# Mutating a minibinder against an Actinoplanes DUF397 protein

The target, a DUF397 domain-containing protein from Actinoplanes: MIDIAALVENQQALTEKYQNTRFHKSSRSQGDSNCVTVGVADDGRVAVRDTKLGPNSPTLEFTASEWAAFKEGVLRGEF

The starting binder, a helical protein of 71 residues: MSEREKYEMMLMIHEYFQMIVKKAIKEGTKETKKLAKEALKLYEIFVEYGPYNEKILKEVNEDMERLAEKL

Backbone model:
């Protein structure tokens, strides 16, 4: 069961963690409204946001290895 | 629905989505990869229409939850 309060707290923590991280558009983003952005923290973890969802877009966080595997899976059409 | 309720539903969609994707990354089975493929399709619908259409937002949330339950 999802605990919404825990999700909100986690998002606040991620916002603070990545407050000084530069986010860059992915190569698939052609328009301003549909832009996936990616930022890499000092610990090697990767944050993913979507500017289409606005300034309150939830942040997804991956380990470096999870991110690499996700990208490879998408490129190979595995998912 | 209120803006707070929309935000909370977006958080739930993102949580279900990353549960499914991370499971597929970790396990790599045909079944988990199929669920992740479906979750990516739902996520694209969510990003394109969900912030602007409460019916779609609710439907994606329900469908993403159903996918996550199969994990």
């Amino acid at each position: 069961m999802i605990d919404i309060a825990a999700l909100v707290e986690n998002q606040q923590a991620l916002t603070e963690k990545y407050q000084n991280t530069r986010f860059h558009k992915s190569s698939r983003s052609q328009g301003d409204s549909n832009c996936v952005t990616v930022g890499v923290a000092d610990d090697g973890r990767v944050a993913v946001r979507d500017t289409k969802l606005g300034p309150n877009s939830p942040t997804l966080e991956f380990t470096a290895s999870e991110w690499a595997a996700f990208k490879e899976g998408v490129l190979r059409g595995e998912f | 629905m209120s803006e707070r309720e929309k935000y909370e539903m977006m958080l739930m969609i993102h949580e279900y989505f990353q549960m499914i994707v991370k499971k597929a990354i970790k396990e790599g089975t045909k079944e988990t990869k199929k669920l992740a493929k479906e979750a990516l399709k739902l996520y694209e619908i969510f990003v394109e229409y969900g912030p602007y259409n409460e019916k779609i937002l609710k439907e994606v949330n329900e469908d993403m939850e159903r996918l996550a339950e199969k994990l």

The binder's first helix meets the target's N-terminal residues, its loop at Pro58, its strand from Leu60 to Phe62, and the helix carrying Glu66 and Phe70. The second helix reaches target Lys52, Leu53, Glu78 and Phe79.

All structures and binding changes here are computational predictions, not experimental observations. Each design mutates the parent sequence, the best binder so far, and replaces it only if predicted to be better.

## Design 1: leucine 40 to glutamate

Binder Leu40, in the second helix, rests against target Phe70 and Phe79. If we introduce glutamate, should we expect improvement?

Result: No, expect a decline. Glu40 keeps only the Phe79 contact, and its charge probably suits this aromatic patch poorly.

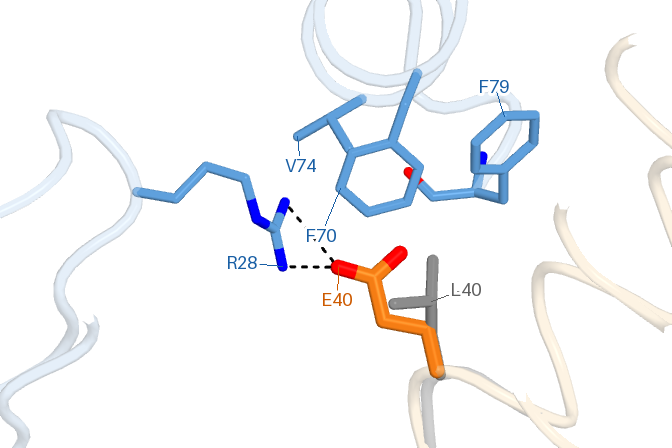
Leucine 40 (gray) to glutamate (orange), with target Arg28, Phe70, Val74 and Phe79 in blue. In every panel, a dashed line is a polar contact in that particular model; the text follows the consensus of the predictions, so the two can differ.

## Design 2: lysine 22 to methionine

In the first helix, binder Lys22 touches target Phe62, hydrogen-bonds to the Glu61 backbone and forms a salt bridge with Glu66. Does methionine make the binder less sticky?

Result: No, it is predicted to be about equally sticky. Met22 loses both polar links but still touches Phe62 and Glu66, while binder Gln18 picks up a bond to the Glu61 backbone. Together these may compensate.

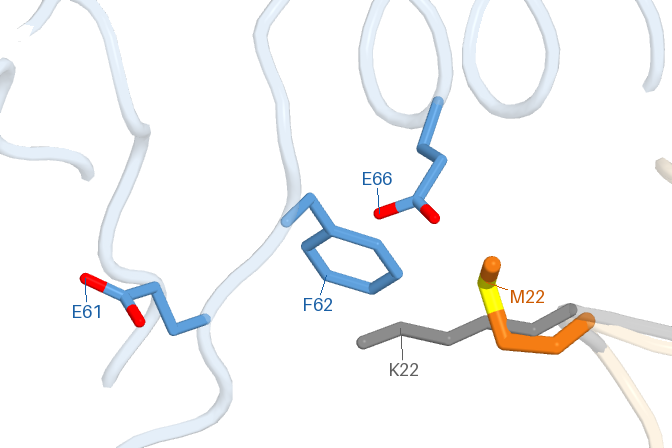
Lysine 22 to methionine, with target Glu61, Phe62 and Glu66.

## Design 3: leucine 11 to isoleucine

Binder Leu11, in the first helix, sits among target Leu7, Val8, Gln11 and Pro58. Could isoleucine give a tighter hold?

Result: No, the modelled hold stays similar. Ile11 keeps those partners and adds target Ile4, a gain perhaps offset by contacts lost elsewhere with target Leu53 and Ile2.

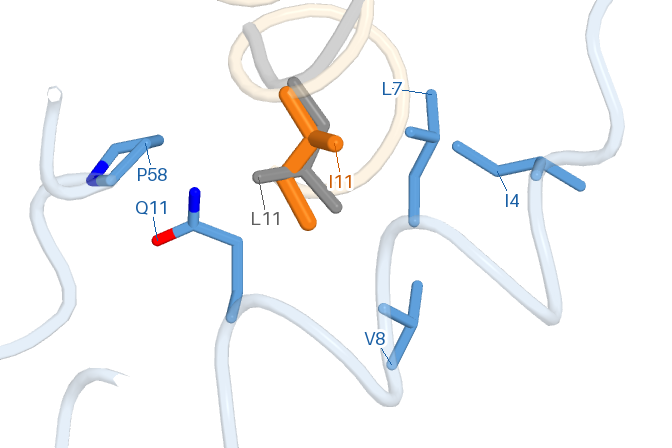
Leucine 11 to isoleucine, with target Ile4, Leu7, Val8, Gln11 and Pro58.

## Design 4: lysine 33 to isoleucine

Binder Lys33, in the second helix, lies against target Phe79 and pairs with the charge of Glu78. What does isoleucine do to the interaction?

Result: It loosens the predicted interaction. Ile33 only grazes Glu78, suggesting that lysine's reach, charge or both matter.

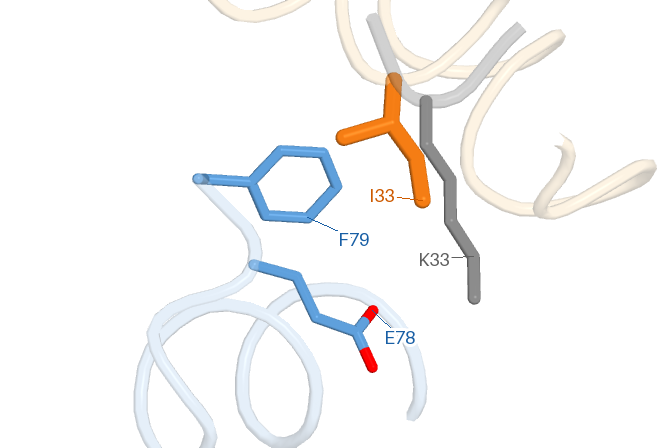
Lysine 33 to isoleucine, with target Glu78 and Phe79.

## Design 5: valine 21 to tryptophan

Binder Val21, in the first helix, touches target Phe70. Does tryptophan render the binder less effective?

Result: Yes, it is predicted to be far less effective. Trp21 touches target Phe62, Phe70 and Phe79, so the contacts alone do not explain the drop. The large ring may crowd the site.

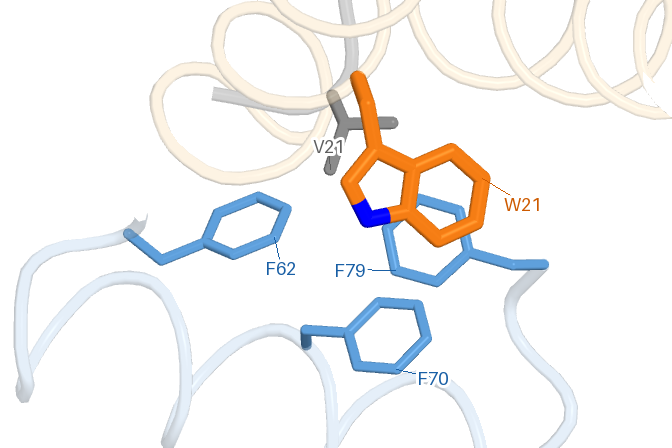
Valine 21 to tryptophan, with target Phe62, Phe70 and Phe79.

## Design 6: tyrosine 7 to lysine and valine 21 to alanine

In the binder's first helix, Tyr7 meets target Asn56 and Val21 meets target Phe70. Does this pair of mutations help or hurt?

Result: It hurts predicted binding greatly. Lys7 scarcely reaches Asn56, while Ala21 still touches Phe70. Both mutations remove packing surface, but their effects cannot be separated.

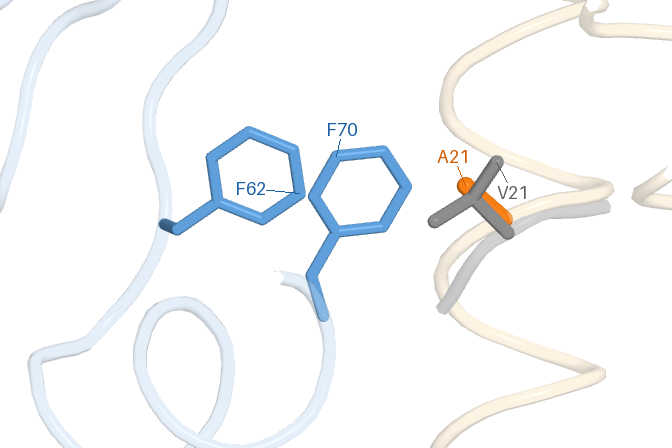
Valine 21 to alanine, with target Phe62 and Phe70.

## Design 7: methionine 10 to tyrosine

Binder Met10, in the first helix, lies against target Leu53 and Pro58. With tyrosine there, should we expect improvement?

Result: Yes, improvement is expected, and Tyr10 joins the parent sequence. Its partners are unchanged, though a flat, rigid ring may cover them better than a flexible chain.

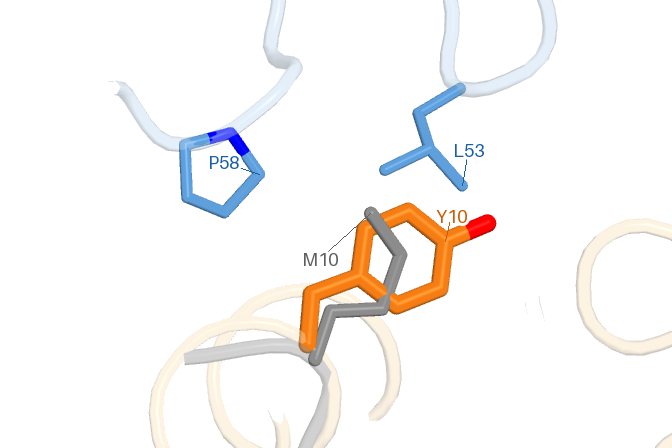
Methionine 10 to tyrosine, with target Leu53 and Pro58.

## Design 8: glutamate 15 to phenylalanine

Binder Glu15, in the first helix, touches target Ile2 and Leu7. Is the phenylalanine variant less sticky?

Result: Yes, it is computed to be less sticky. Phe15 keeps both partners, while binder Val47 loses target Leu53. The ring may fit awkwardly despite its nonpolar neighbors.

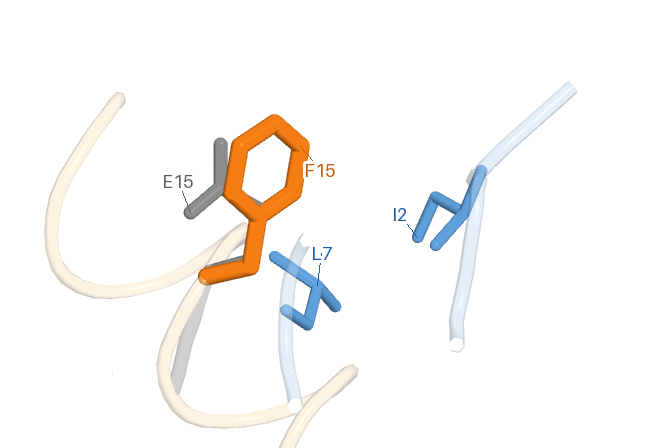
Glutamate 15 to phenylalanine, with target Ile2 and Leu7.

## Design 9: leucine 11 to lysine

Binder Leu11 contacts target Leu7, Val8, Gln11 and Pro58. Could lysine tighten the hold?

Result: No, the predicted hold is looser. Lys11 loses Leu7, and other contacts with target Ile2 and Ile4 disappear. New hydrogen bonds elsewhere apparently cannot make up for a charge in this largely nonpolar patch.

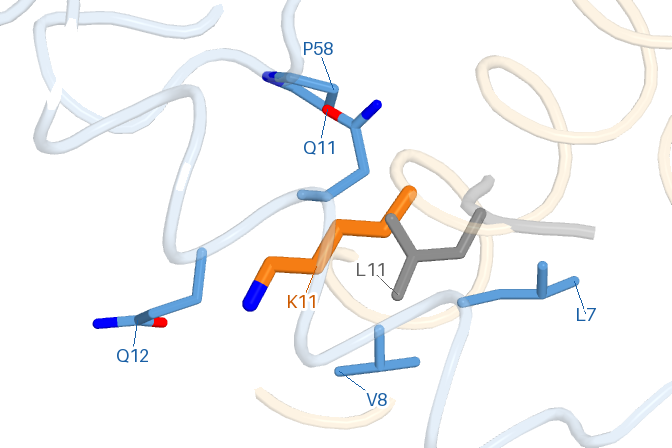
Leucine 11 to lysine, with target Leu7, Val8, Gln11, Gln12 and Pro58.

## Design 10: glutamine 18 to glutamate

Binder Gln18, in the first helix, rests on target Leu60. What does glutamate do to the interaction?

Result: It tightens the modelled interaction, and Glu18 joins Tyr10 in the parent sequence. The side chain gains a negative charge but still touches only Leu60, so the contacts leave the gain unexplained.

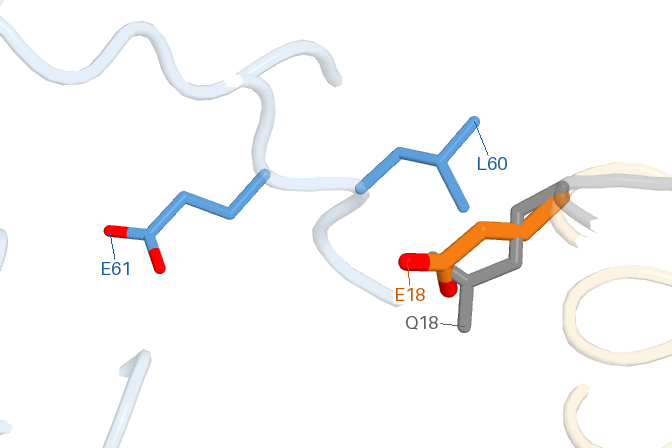
Glutamine 18 to glutamate, with target Leu60 and Glu61.

## Design 11: phenylalanine 46 to histidine

Binder Phe46, in the second helix, leans on target Leu53. Does histidine make the binder less effective?

Result: Yes, it is expected to be much less effective. His46 has no lasting target contact, and binder Val47 trades its packing for a backbone hydrogen bond to target Lys52. A smaller, more polar ring probably covers Leu53 poorly.

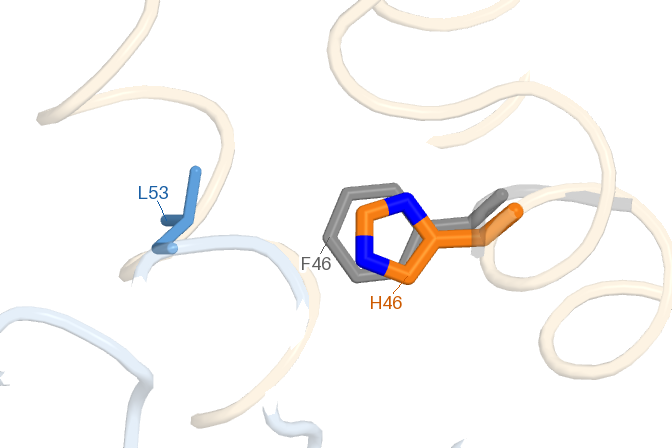
Phenylalanine 46 to histidine, with target Leu53.

## Design 12: leucine 11 to isoleucine

With Tyr10 and Glu18 now in the binder, its Leu11 still meets target Leu7, Val8, Gln11 and Pro58. Does isoleucine help or hurt here?

Result: It hurts predicted binding. Ile11 again adds target Ile4, but binder Met12 loses that partner and binder Val47 loses target Leu53. The same mutation is neutral in design 3, so tolerance for its branched shape may depend on the surrounding sequence.

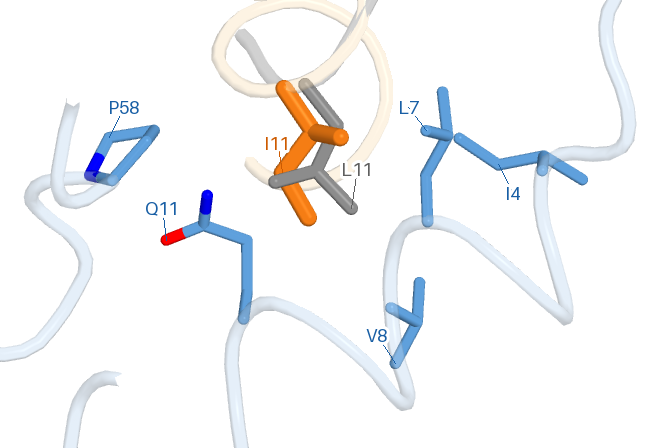
Leucine 11 to isoleucine, with target Ile4, Leu7, Val8, Gln11 and Pro58.

## Design 13: glutamate 15 to alanine

Binder Glu15 lies beside target Ile2 and Leu7. If we trim it to alanine, should we expect improvement?

Result: No, expect no meaningful change. Ala15 keeps only Leu7, suggesting that glutamate's charge and length add little overall.

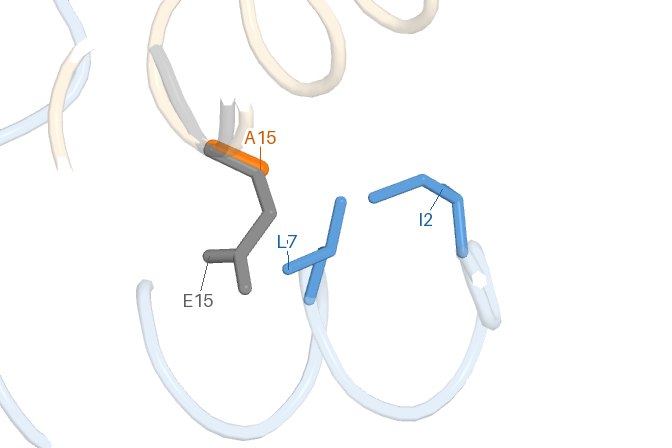
Glutamate 15 to alanine, with target Ile2 and Leu7.

## Design 14: lysine 22 to arginine

Binder Lys22 touches target Phe62 and makes polar links to Glu61 and Glu66. Does arginine leave the binder less sticky?

Result: Yes, it is predicted to be far less sticky. Arg22 keeps both polar links but loses Phe62, and binder Val47 loses target Lys52. Since methionine keeps Phe62 and is tolerated, that packing may matter more than charge.

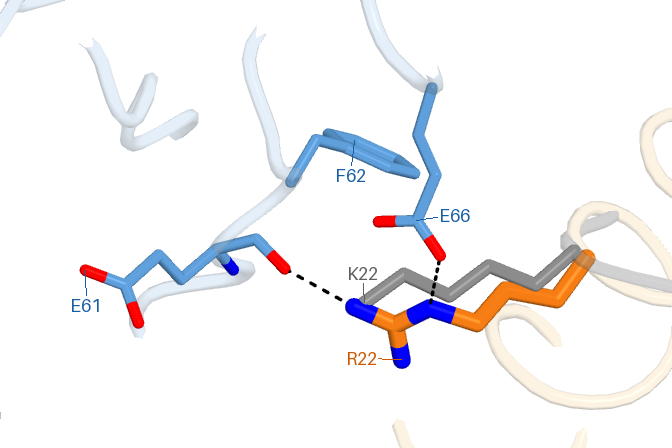
Lysine 22 to arginine, with target Glu61, Phe62 and Glu66.

## Design 15: arginine 4 to lysine

Binder Arg4, early in the first helix, just brushes target Val8. Could lysine give a tighter hold?

Result: No, the computed hold stays similar. Lys4 makes no persistent contact, so this position probably contributes little.

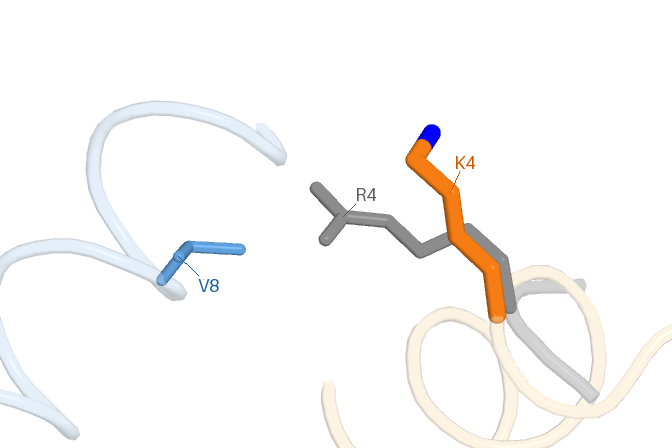
Arginine 4 to lysine, with target Val8.

## Design 16: histidine 14 to serine and asparagine 61 to leucine

Binder His14, in the first helix, touches target Pro58, while binder Asn61, in the third, has no stable target contact. What do these mutations do to the interaction?

Result: They tighten the predicted interaction, and both enter the parent sequence. Ser14 keeps Pro58, Leu61 stays off the interface, and target Ile4 exchanges binder Met12 for Leu11. These shifts offer no clear explanation, and neither mutation can be credited alone.

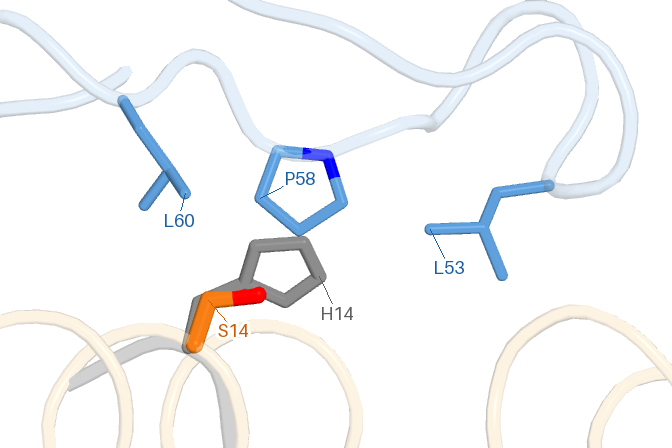
Histidine 14 to serine, with target Leu53, Pro58 and Leu60.

## Design 17: alanine 24 to glycine and phenylalanine 46 to leucine

Binder Ala24, in the first helix, touches target Phe79, and binder Phe46 touches target Leu53. Do these mutations render the binder less effective?

Result: Yes, it is predicted to be far less effective. Gly24 hardly reaches Phe79, binder Leu46 and Val47 lose Leu53, and binder Glu48 loses its salt bridge to target Lys52. Lost packing or glycine's tendency to weaken helices could be responsible.

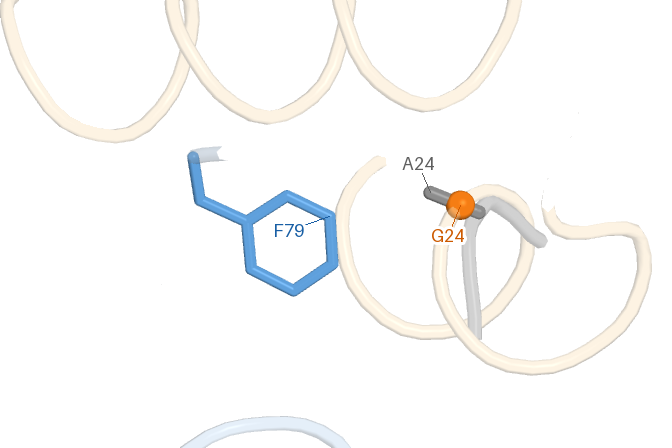
Alanine 24 to glycine, with target Phe79.

## The final sequence

Design 16 is the best overall and is predicted to be far better than the start. It carries methionine 10 to tyrosine, histidine 14 to serine, glutamine 18 to glutamate and asparagine 61 to leucine, and its interface is modelled with confidence.

Its sequence: MSEREKYEMYLMISEYFEMIVKKAIKEGTKETKKLAKEALKLYEIFVEYGPYNEKILKEVLEDMERLAEKL

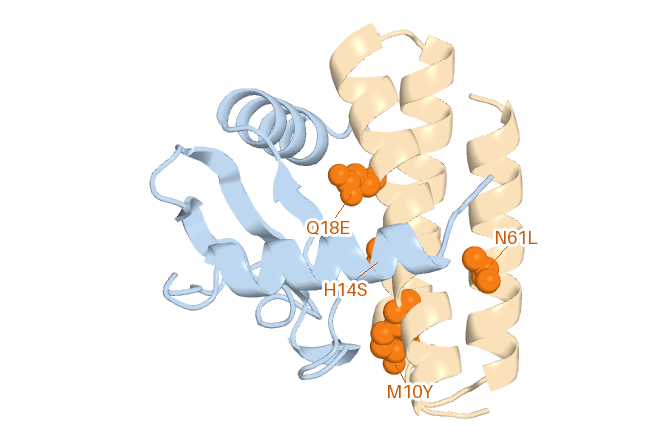
The final complex, with the target pale blue, the binder pale orange and side chains that differ from the start as orange spheres.

## What this target wants from a binder

The predictions favor well-fitted nonpolar packing: binder Tyr10 and Phe46 against target Leu53, and binder Leu11 against the target's N-terminal helix. Near target Phe70 and Phe79, they favor compact valine at binder position 21 and leucine over glutamate at 40, although Leu40 is not among the final contacts.

Lysine suits binder positions 22 and 33, apparently for different reasons. Position 22 seems to need a slender chain against target Phe62, which methionine also supplies, while 33 seems to need reach or charge near target Glu78. Glutamate is favored at 18, and binder Ser14 and Leu61 are supported only as a pair.

The predictions argue against bulky rings at binder positions 15 and 21, lysine or isoleucine at 11, arginine at 22 and histidine at 46. Neither extra contacts nor a chemically similar replacement guarantees that predicted binding holds up.